Student: The surface this antibody Fv covers on the sulfurtransferase TusA, from Bacillales, spans two helical stretches and neighboring loops, mixing nonpolar side chains with charged ones.

The target sequence is: MNIDLQLDAKGLACPMPIVRTKKAIDTLEAGQILEVTVTDKGSLADIPAWANASKNTILSQEVNGEEITFTIQKG

The starting binder is: VH: EVQLVQSGAEVKKPGSSVKVSCKASGGTSDLYAVSWVRQAPGQGLEWMGVILLFRGSTNYAQKFQGRVTITADESTSTAYMELSSLRSEDTAVYYCARDTPDEIFKEYWGQGTLVTVSS VL: NFMLTQPHSVSESPGKTVTISCTRSSGSIGSNPVQWYQQRPGSAPTTVIYENNNRPSGVPDRFSGSIDSSSNSASLTISGLKTEDEADYYCQSYDSSTRTYVFGGGTKLTVL

Predicted structure:
Amino acid sequence: MNIDLQLDAKGLACPMPIVRTKKAIDTLEAGQILEVTVTDKGSLADIPAWANASKNTILSQEVNGEEITFTIQKG
Amino acid sequence: EVQLVQSGAEVKKPGSSVKVSCKASGGTSDLYAVSWVRQAPGQGLEWMGVILLFRGSTNYAQKFQGRVTITADESTSTAYMELSSLRSEDTAVYYCARDTPDEIFKEYWGQGTLVTVSS
Amino acid sequence: NFMLTQPHSVSESPGKTVTISCTRSSGSIGSNPVQWYQQRPGSAPTTVIYENNNRPSGVPDRFSGSIDSSSNSASLTISGLKTEDEADYYCQSYDSSTRTYVFGGGTKLTVL
């Protein structure tokens, strides 16, 4: 999997993981892939819901300790 | 430049409800969350809740759970806060506040709405 | 599920430095970012510090924020005090367990 952009959103509080994820993915072209790492547990619900509402696709999400990593394809 | 304009002052009787509006104008449509904060006369700031605009999800402070409802209408760029079963201790100035994507935590605050609860 | 405790009031002379504390009751102060707000009488609050130690544009560099893990507290430091700094100051942090925000009780700064 080729990651086109990586975003470090660790330590950020709601709603900042979403705000920064949207800003980052808006710089990409359709089909390109964003990797986002967060530590806010609410993002487990918020980022997938945002992706669905904005027509972006979650390719994977992995939890490693307190870190959550999403891979999102620009729609 | 974003401006948040709130509805006018209200006088309410105990047991009734109030719905305060917060309309964004003159700026960007890229607002992601609206928070509501109140301040009783002579008291500090008290966080009430937030709505995330992308899906309408809400989180409320435990104190207000069951009495507060925060909603948004994206077509009018307006958020609402409704507080039910009002009591005299709900007398306060109610503020809305919003972030923008370009300046993290450069919050825009509404002018405040005084709600007076008296018999 | 935590509280943030601030002193009720502080005072200091113009030109001097004041520090306002914000102590977290449970969990680590460093686990969640701390904001600081200034509120002048009759006005909505404004942000002076966000994410522990950052200033929004337009806020003078005499305002600074810090975190002290040993006392489990955040601090707002204002150097070169001016009479216009007389205001109420609130700290705020995020409760990640409930996904809610918590304000401190507020501190009245008097510049005399």

How do they meet?

Tutor: Every structure and binding effect we discuss is a computed prediction, not a laboratory measurement. Numbering is sequential along each chain; binder residues carry VH or VL, and unprefixed ones are the target's. VH Y32 and VH F54 lie against the helices, while VL CDR3 covers the loop at A13 and C14. VH R55 and VL R99 form salt bridges with D46, and VL E51 forms one with R20.

Student: What does the first trial, VH L52K + VH I104W, do?

Tutor: It comes out far behind the parent, meaning the best design so far, in the prediction. VH L52 touches C14 and VH I104 touches R20, but the variant cannot be placed reliably. Burying a lysine's charge could be costly, though no new contacts are available to support that.

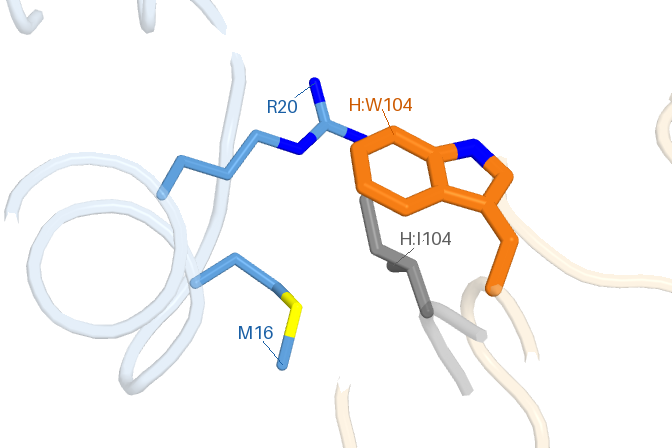
VH I104W is overlaid on the parent's pose near target M16 and R20, with the old side chain gray, the new orange and target residues blue. In every panel, a dashed line is a polar contact in that particular model; a bond that most other predictions lack is treated as absent in the text.

Student: And VH A33E + VH D102S?

Tutor: That is much less likely to bind, by the model. VH A33 rests on P15, and VH D102 grazes K23. Again the variant's placement is uncertain, so a poor fit of glutamate against proline is only a guess.

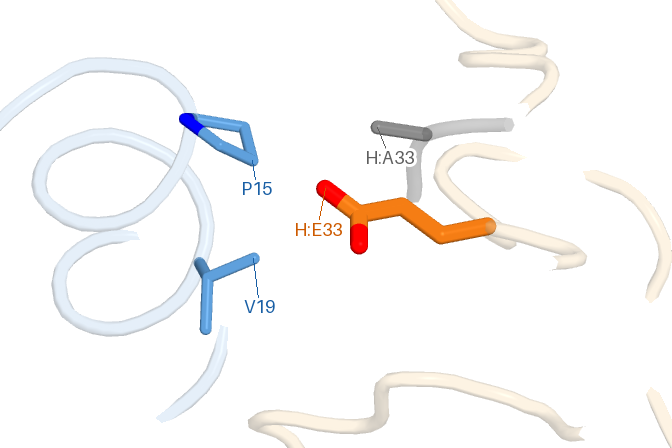
VH A33E is shown with target P15 and V19.

Student: What about VL Y101W?

Tutor: It comes out ahead in the prediction and becomes the parent. The CDR3 tyrosine touches A13 and hydrogen-bonds to the C14 backbone. Tryptophan keeps only the A13 contact in this model, and VH I104 leaves R20. The broader ring may cover the loop better, but the contacts alone don't explain the gain.

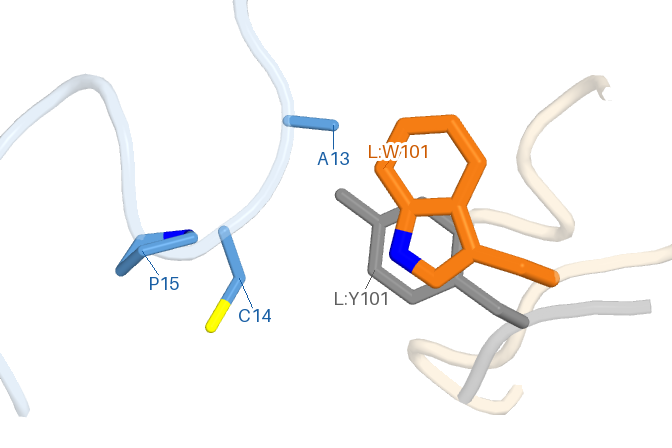
VL Y101W appears beside target A13, C14 and P15.

Student: How does VL T100I + VL W101Y fare?

Tutor: It is expected to hurt badly. Neither residue at VL 100 holds a target contact, and either ring at VL 101 meets A13. Nearby, VL P33 slides from A13 to L12. Restoring tyrosine probably contributes, given the previous trial, but the isoleucine's share is unknown.

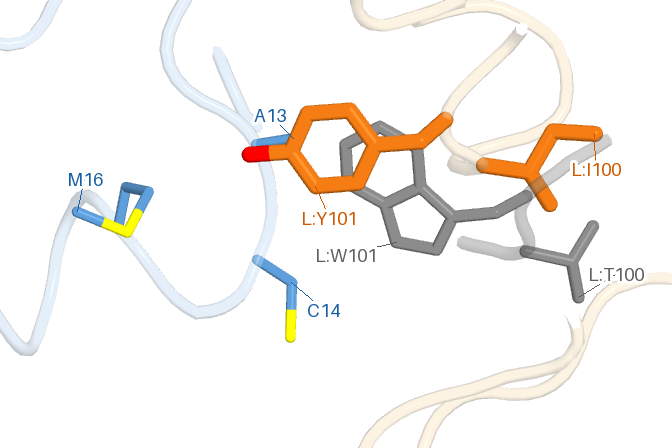
VL T100I + VL W101Y is drawn with target A13, C14 and M16.

Student: What happens with VH D99H + VL P33F?

Tutor: The prediction puts it far behind. VH D99 only brushes C14 and P15, whereas histidine settles against P15. In VL CDR1, phenylalanine trades proline's A13 contact for G11 and L12. The extra bulk may crowd this target loop.

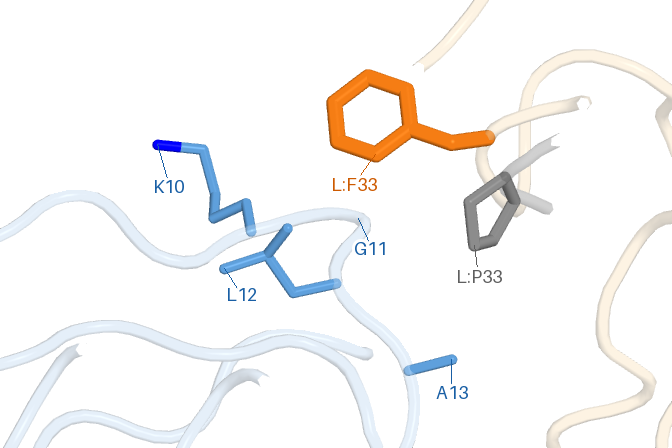
VL P33F is shown with target K10, G11, L12 and A13.

Student: And VH Y32D + VL Y50D?

Tutor: Binding becomes much less likely, by the model. VH Y32 covers P15, I18, V19 and K22, and framework residue VL Y50 skims R20. Neither aspartate keeps a stable contact, and the pose shifts. A short, charged group is probably a poor cover for the largely nonpolar patch under VH 32.

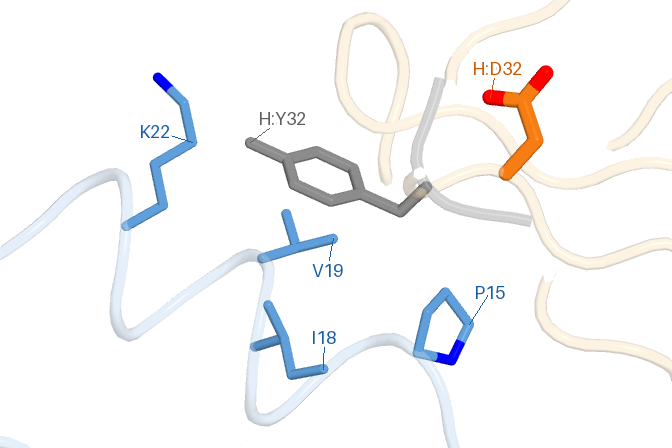
VH Y32D appears with target P15, I18, V19 and K22.

Student: What about VH Y32L + VH D99N?

Tutor: This pair is expected to help, and both mutations carry forward. Leucine gives up P15 but keeps I18, V19 and K22; asparagine lightly touches M16 instead of C14 and P15. VH D30 and VH P101 also reach K22. Leucine may suit the aliphatic helix face, or removing a charge near nonpolar residues may matter; the trial cannot separate them.

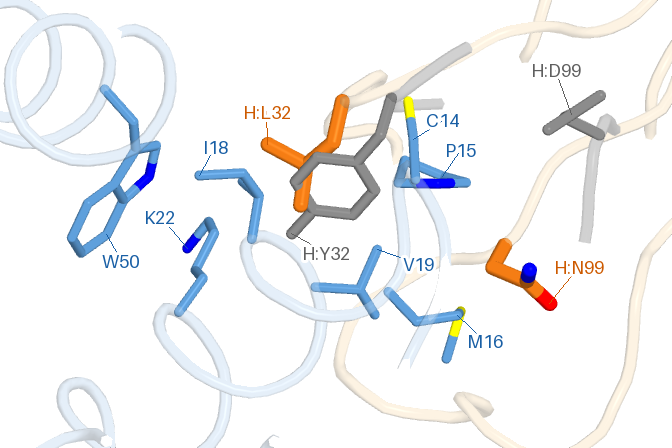
VH Y32L + VH D99N is shown among target C14, P15, M16, I18, V19, K22 and W50.

Student: How does VH R55K + VH P101W compare?

Tutor: It falls far behind in the prediction. Lysine preserves arginine's D46 salt bridge and A49 contact. In VH CDR3, proline touches K22 and K23, while tryptophan spreads over I18, V19, K22 and W50. VH D30 and VH L32 lose K22, suggesting that the large ring displaces its neighbors.

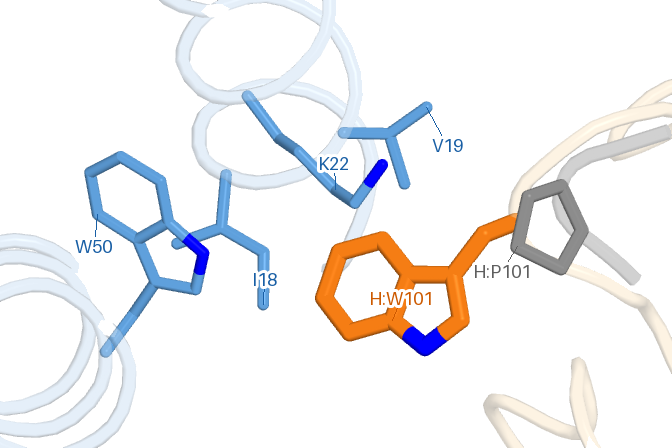
VH P101W is shown near target I18, V19, K22 and W50, with the parent overlaid on the new pose.

Student: And VH L32Y + VL R99Y?

Tutor: It is less likely to bind, by the model. Tyrosine at VH 32 touches the same residues as leucine. At VL 99, tyrosine lies against D40, K41 and G42 but forfeits arginine's salt bridges to D40 and D46. Losing that charge pairing is a plausible cause, although the bridge from VH D30 to K22 also disappears.

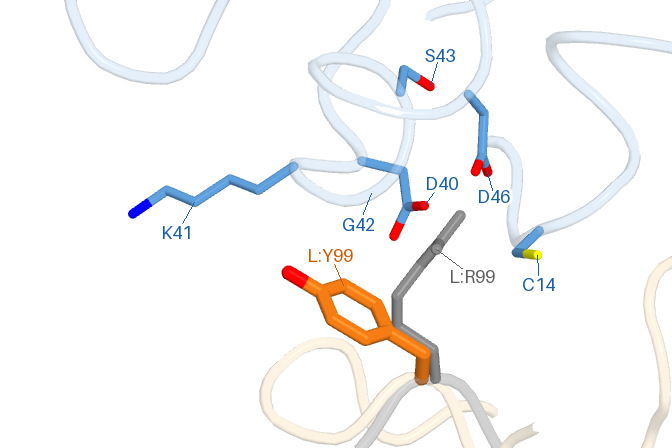
VL R99Y appears with target C14, D40, K41, G42, S43 and D46.

Student: What does VH F105G + VL Y94F do?

Tutor: It comes out ahead in the prediction and is the new parent. Neither residue at VH 105 has a lasting contact. VL F94 stays on A13 and C14, dropping tyrosine's hydrogen bonds to D40 and the C14 backbone. VH P101 gains V19, and VH I104 moves from V19 to M16. Perhaps glycine lets VH CDR3 resettle, or the hydroxyl's bonds barely repay the cost of shedding water.

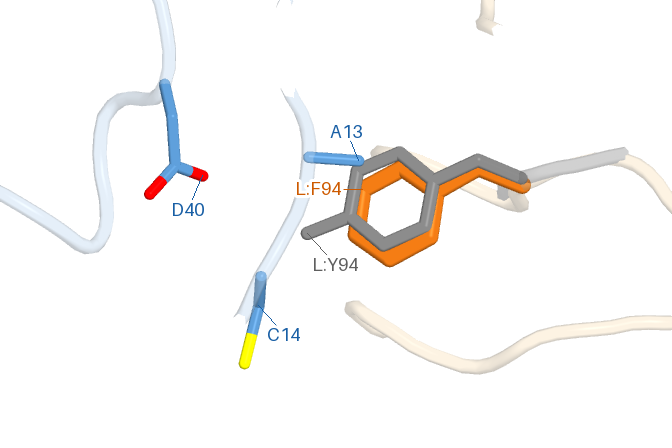
VL Y94F is drawn beside target A13, C14 and D40.

Student: What about VH S29I?

Tutor: It comes out about level in the prediction, so the parent stays. Neither side chain at this CDR1 position engages the target consistently, which fits that result.

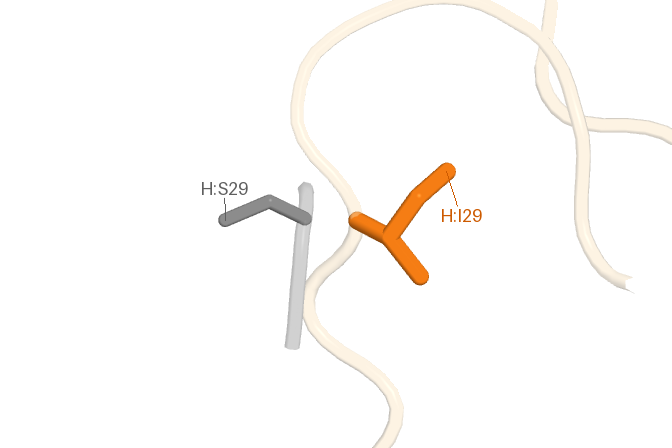
VH S29I is shown with no target residue close enough to draw.

Student: And VH R55I + VL R99H?

Tutor: That is expected to hurt. Isoleucine still touches D46 and A49, and histidine keeps C14 and G42 while hydrogen-bonding to D40. But both arginines' salt bridges vanish, and VH F54 loses D46 and A49. This acidic patch seems to want positive charge as well as contact.

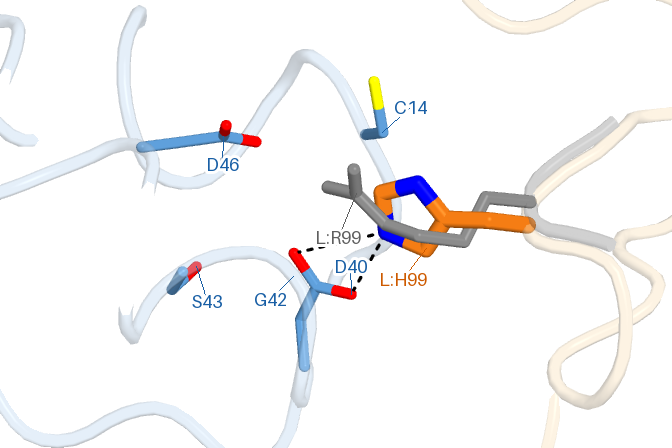
VL R99H appears with target C14, D40, G42, S43 and D46.

Student: How about VH P101W + VL W101V?

Tutor: By the model, it is far less likely to bind. Tryptophan at VH 101 gains I18 but loses K23, including a hydrogen bond from the binder's backbone. In this parent, VL W101 touches A13 and hydrogen-bonds to the C14 backbone; valine does neither, presumably being too short. Either mutation could be responsible.

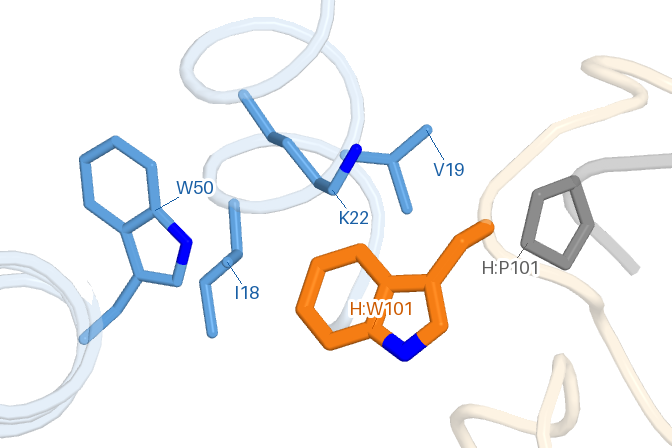
VH P101W is drawn with target I18, V19, K22 and W50, the parent superimposed on the new pose.

Student: What happens with VH P101L + VH D102G?

Tutor: It lands far behind in the prediction. Leucine retains V19, K22 and the backbone hydrogen bond to K23, though it no longer nestles against K23. Glycine grazes K23 as aspartate does. These modest changes explain little; removing proline and adding glycine may make the loop too flexible.

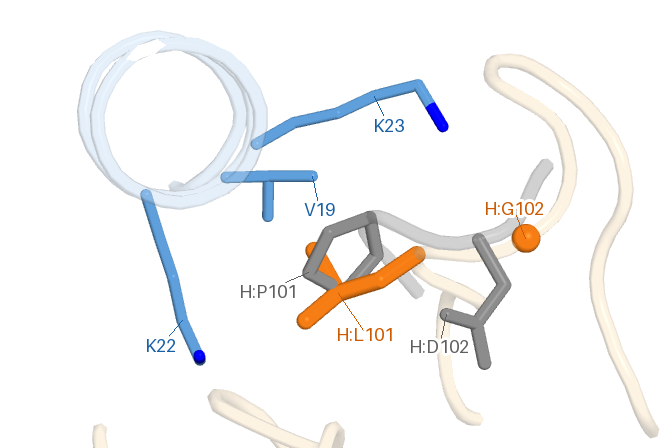
VH P101L + VH D102G is shown with target V19, K22 and K23.

Student: And VH L32F alone?

Tutor: It is expected to hurt greatly. Phenylalanine keeps leucine's V19 and K22 contacts and adds I18 and W50, while VH N99 shifts from M16 to P15. Touching more need not mean fitting better: the rigid ring may disturb the surrounding packing.

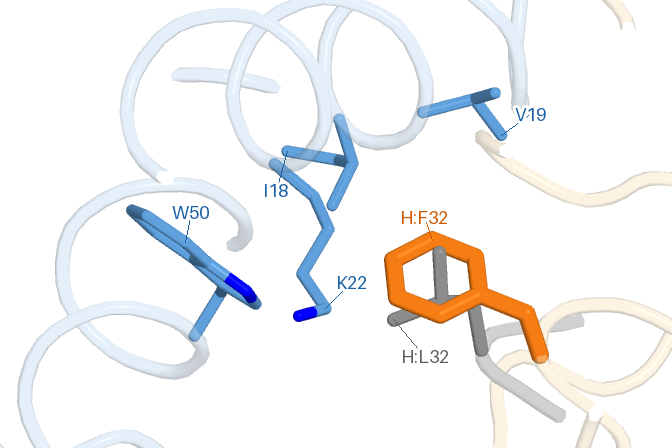
VH L32F appears beside target I18, V19, K22 and W50.

Student: What about VH R55K + VL F94I?

Tutor: The prediction leaves it far behind. Lysine again keeps D46 and A49. Isoleucine holds A13 but loses the ring's C14 contact, while VL P33 leaves A13 and VL E51 leaves L12. Poorer coverage of that loop may be the cause, but lysine is never tried alone and cannot be cleared.

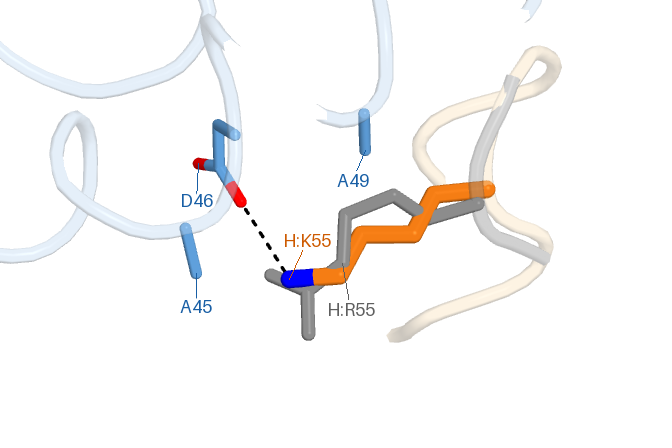
VH R55K is drawn with target A45, D46 and A49.

Student: How does VH F54V + VH R55Y do?

Tutor: Binding is less likely, by the model. In CDR2, VH F54 spans I18, D46, A49 and W50, whereas valine reaches only W50 and A53. Tyrosine lies along D46, A49 and W50, replacing the D46 salt bridge with a hydrogen bond. Both reduced nonpolar coverage and lost charge could count.

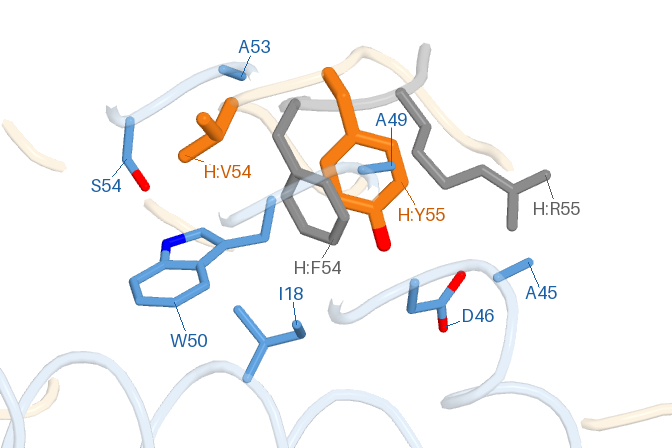
VH F54V + VH R55Y is shown among target I18, A45, D46, A49, W50, A53 and S54.

Student: And VH I104W by itself?

Tutor: It comes out far behind in the prediction. Both side chains touch M16, R20 and K23, and other VH residues even gain contacts with K22 and K23, so contacts don't account for the drop. Tryptophan may simply fit this helix face awkwardly.

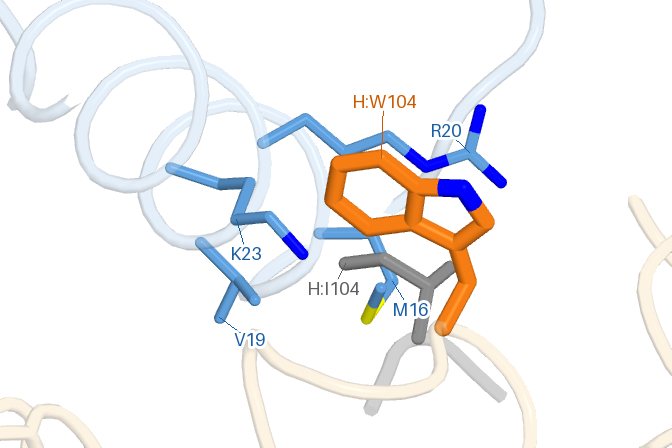
VH I104W appears with target M16, V19, R20 and K23.

Student: Which design is best overall?

Tutor: The one carrying VH Y32L + VH D99N + VH F105G + VL Y94F + VL Y101W. It comes out far ahead of the start in the prediction, with a confidently modelled interface.

Its sequence is: VH: EVQLVQSGAEVKKPGSSVKVSCKASGGTSDLLAVSWVRQAPGQGLEWMGVILLFRGSTNYAQKFQGRVTITADESTSTAYMELSSLRSEDTAVYYCARNTPDEIGKEYWGQGTLVTVSS VL: NFMLTQPHSVSESPGKTVTISCTRSSGSIGSNPVQWYQQRPGSAPTTVIYENNNRPSGVPDRFSGSIDSSSNSASLTISGLKTEDEADYYCQSFDSSTRTWVFGGGTKLTVL

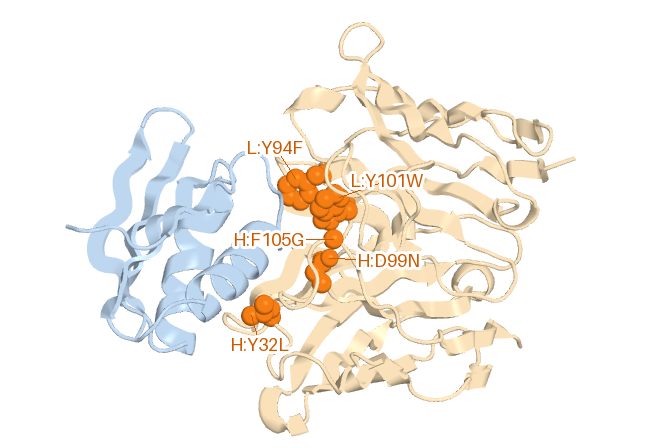
The whole final complex shows the target in pale blue, the binder in pale orange and side chains differing from the start as orange spheres.

Student: So what does this target want from a binder?

Tutor: The predictions favor aromatic rings against the A13 and C14 loop, from VL F94 and VL W101, with compact VH A33 and VL P33 and nonpolar VH L52 nearby. Along the helix from M16 to K23, they favor moderately sized nonpolar residues, VH L32, VH P101 and VH I104, alongside neutral VH N99. The ring of VH F54 spans both helices. VH R55 and VL R99 supply positive charge to the D40 and D46 patch, while VL E51, never varied, pairs with R20.

Single mutations give the clearest predicted preferences: tryptophan over tyrosine at VL 101, leucine over phenylalanine at VH 32, and isoleucine over tryptophan at VH 104. The paired trials argue more tentatively against putting charges on nonpolar patches, replacing the two arginines, shrinking the contacting rings or giving up the proline at VH 101.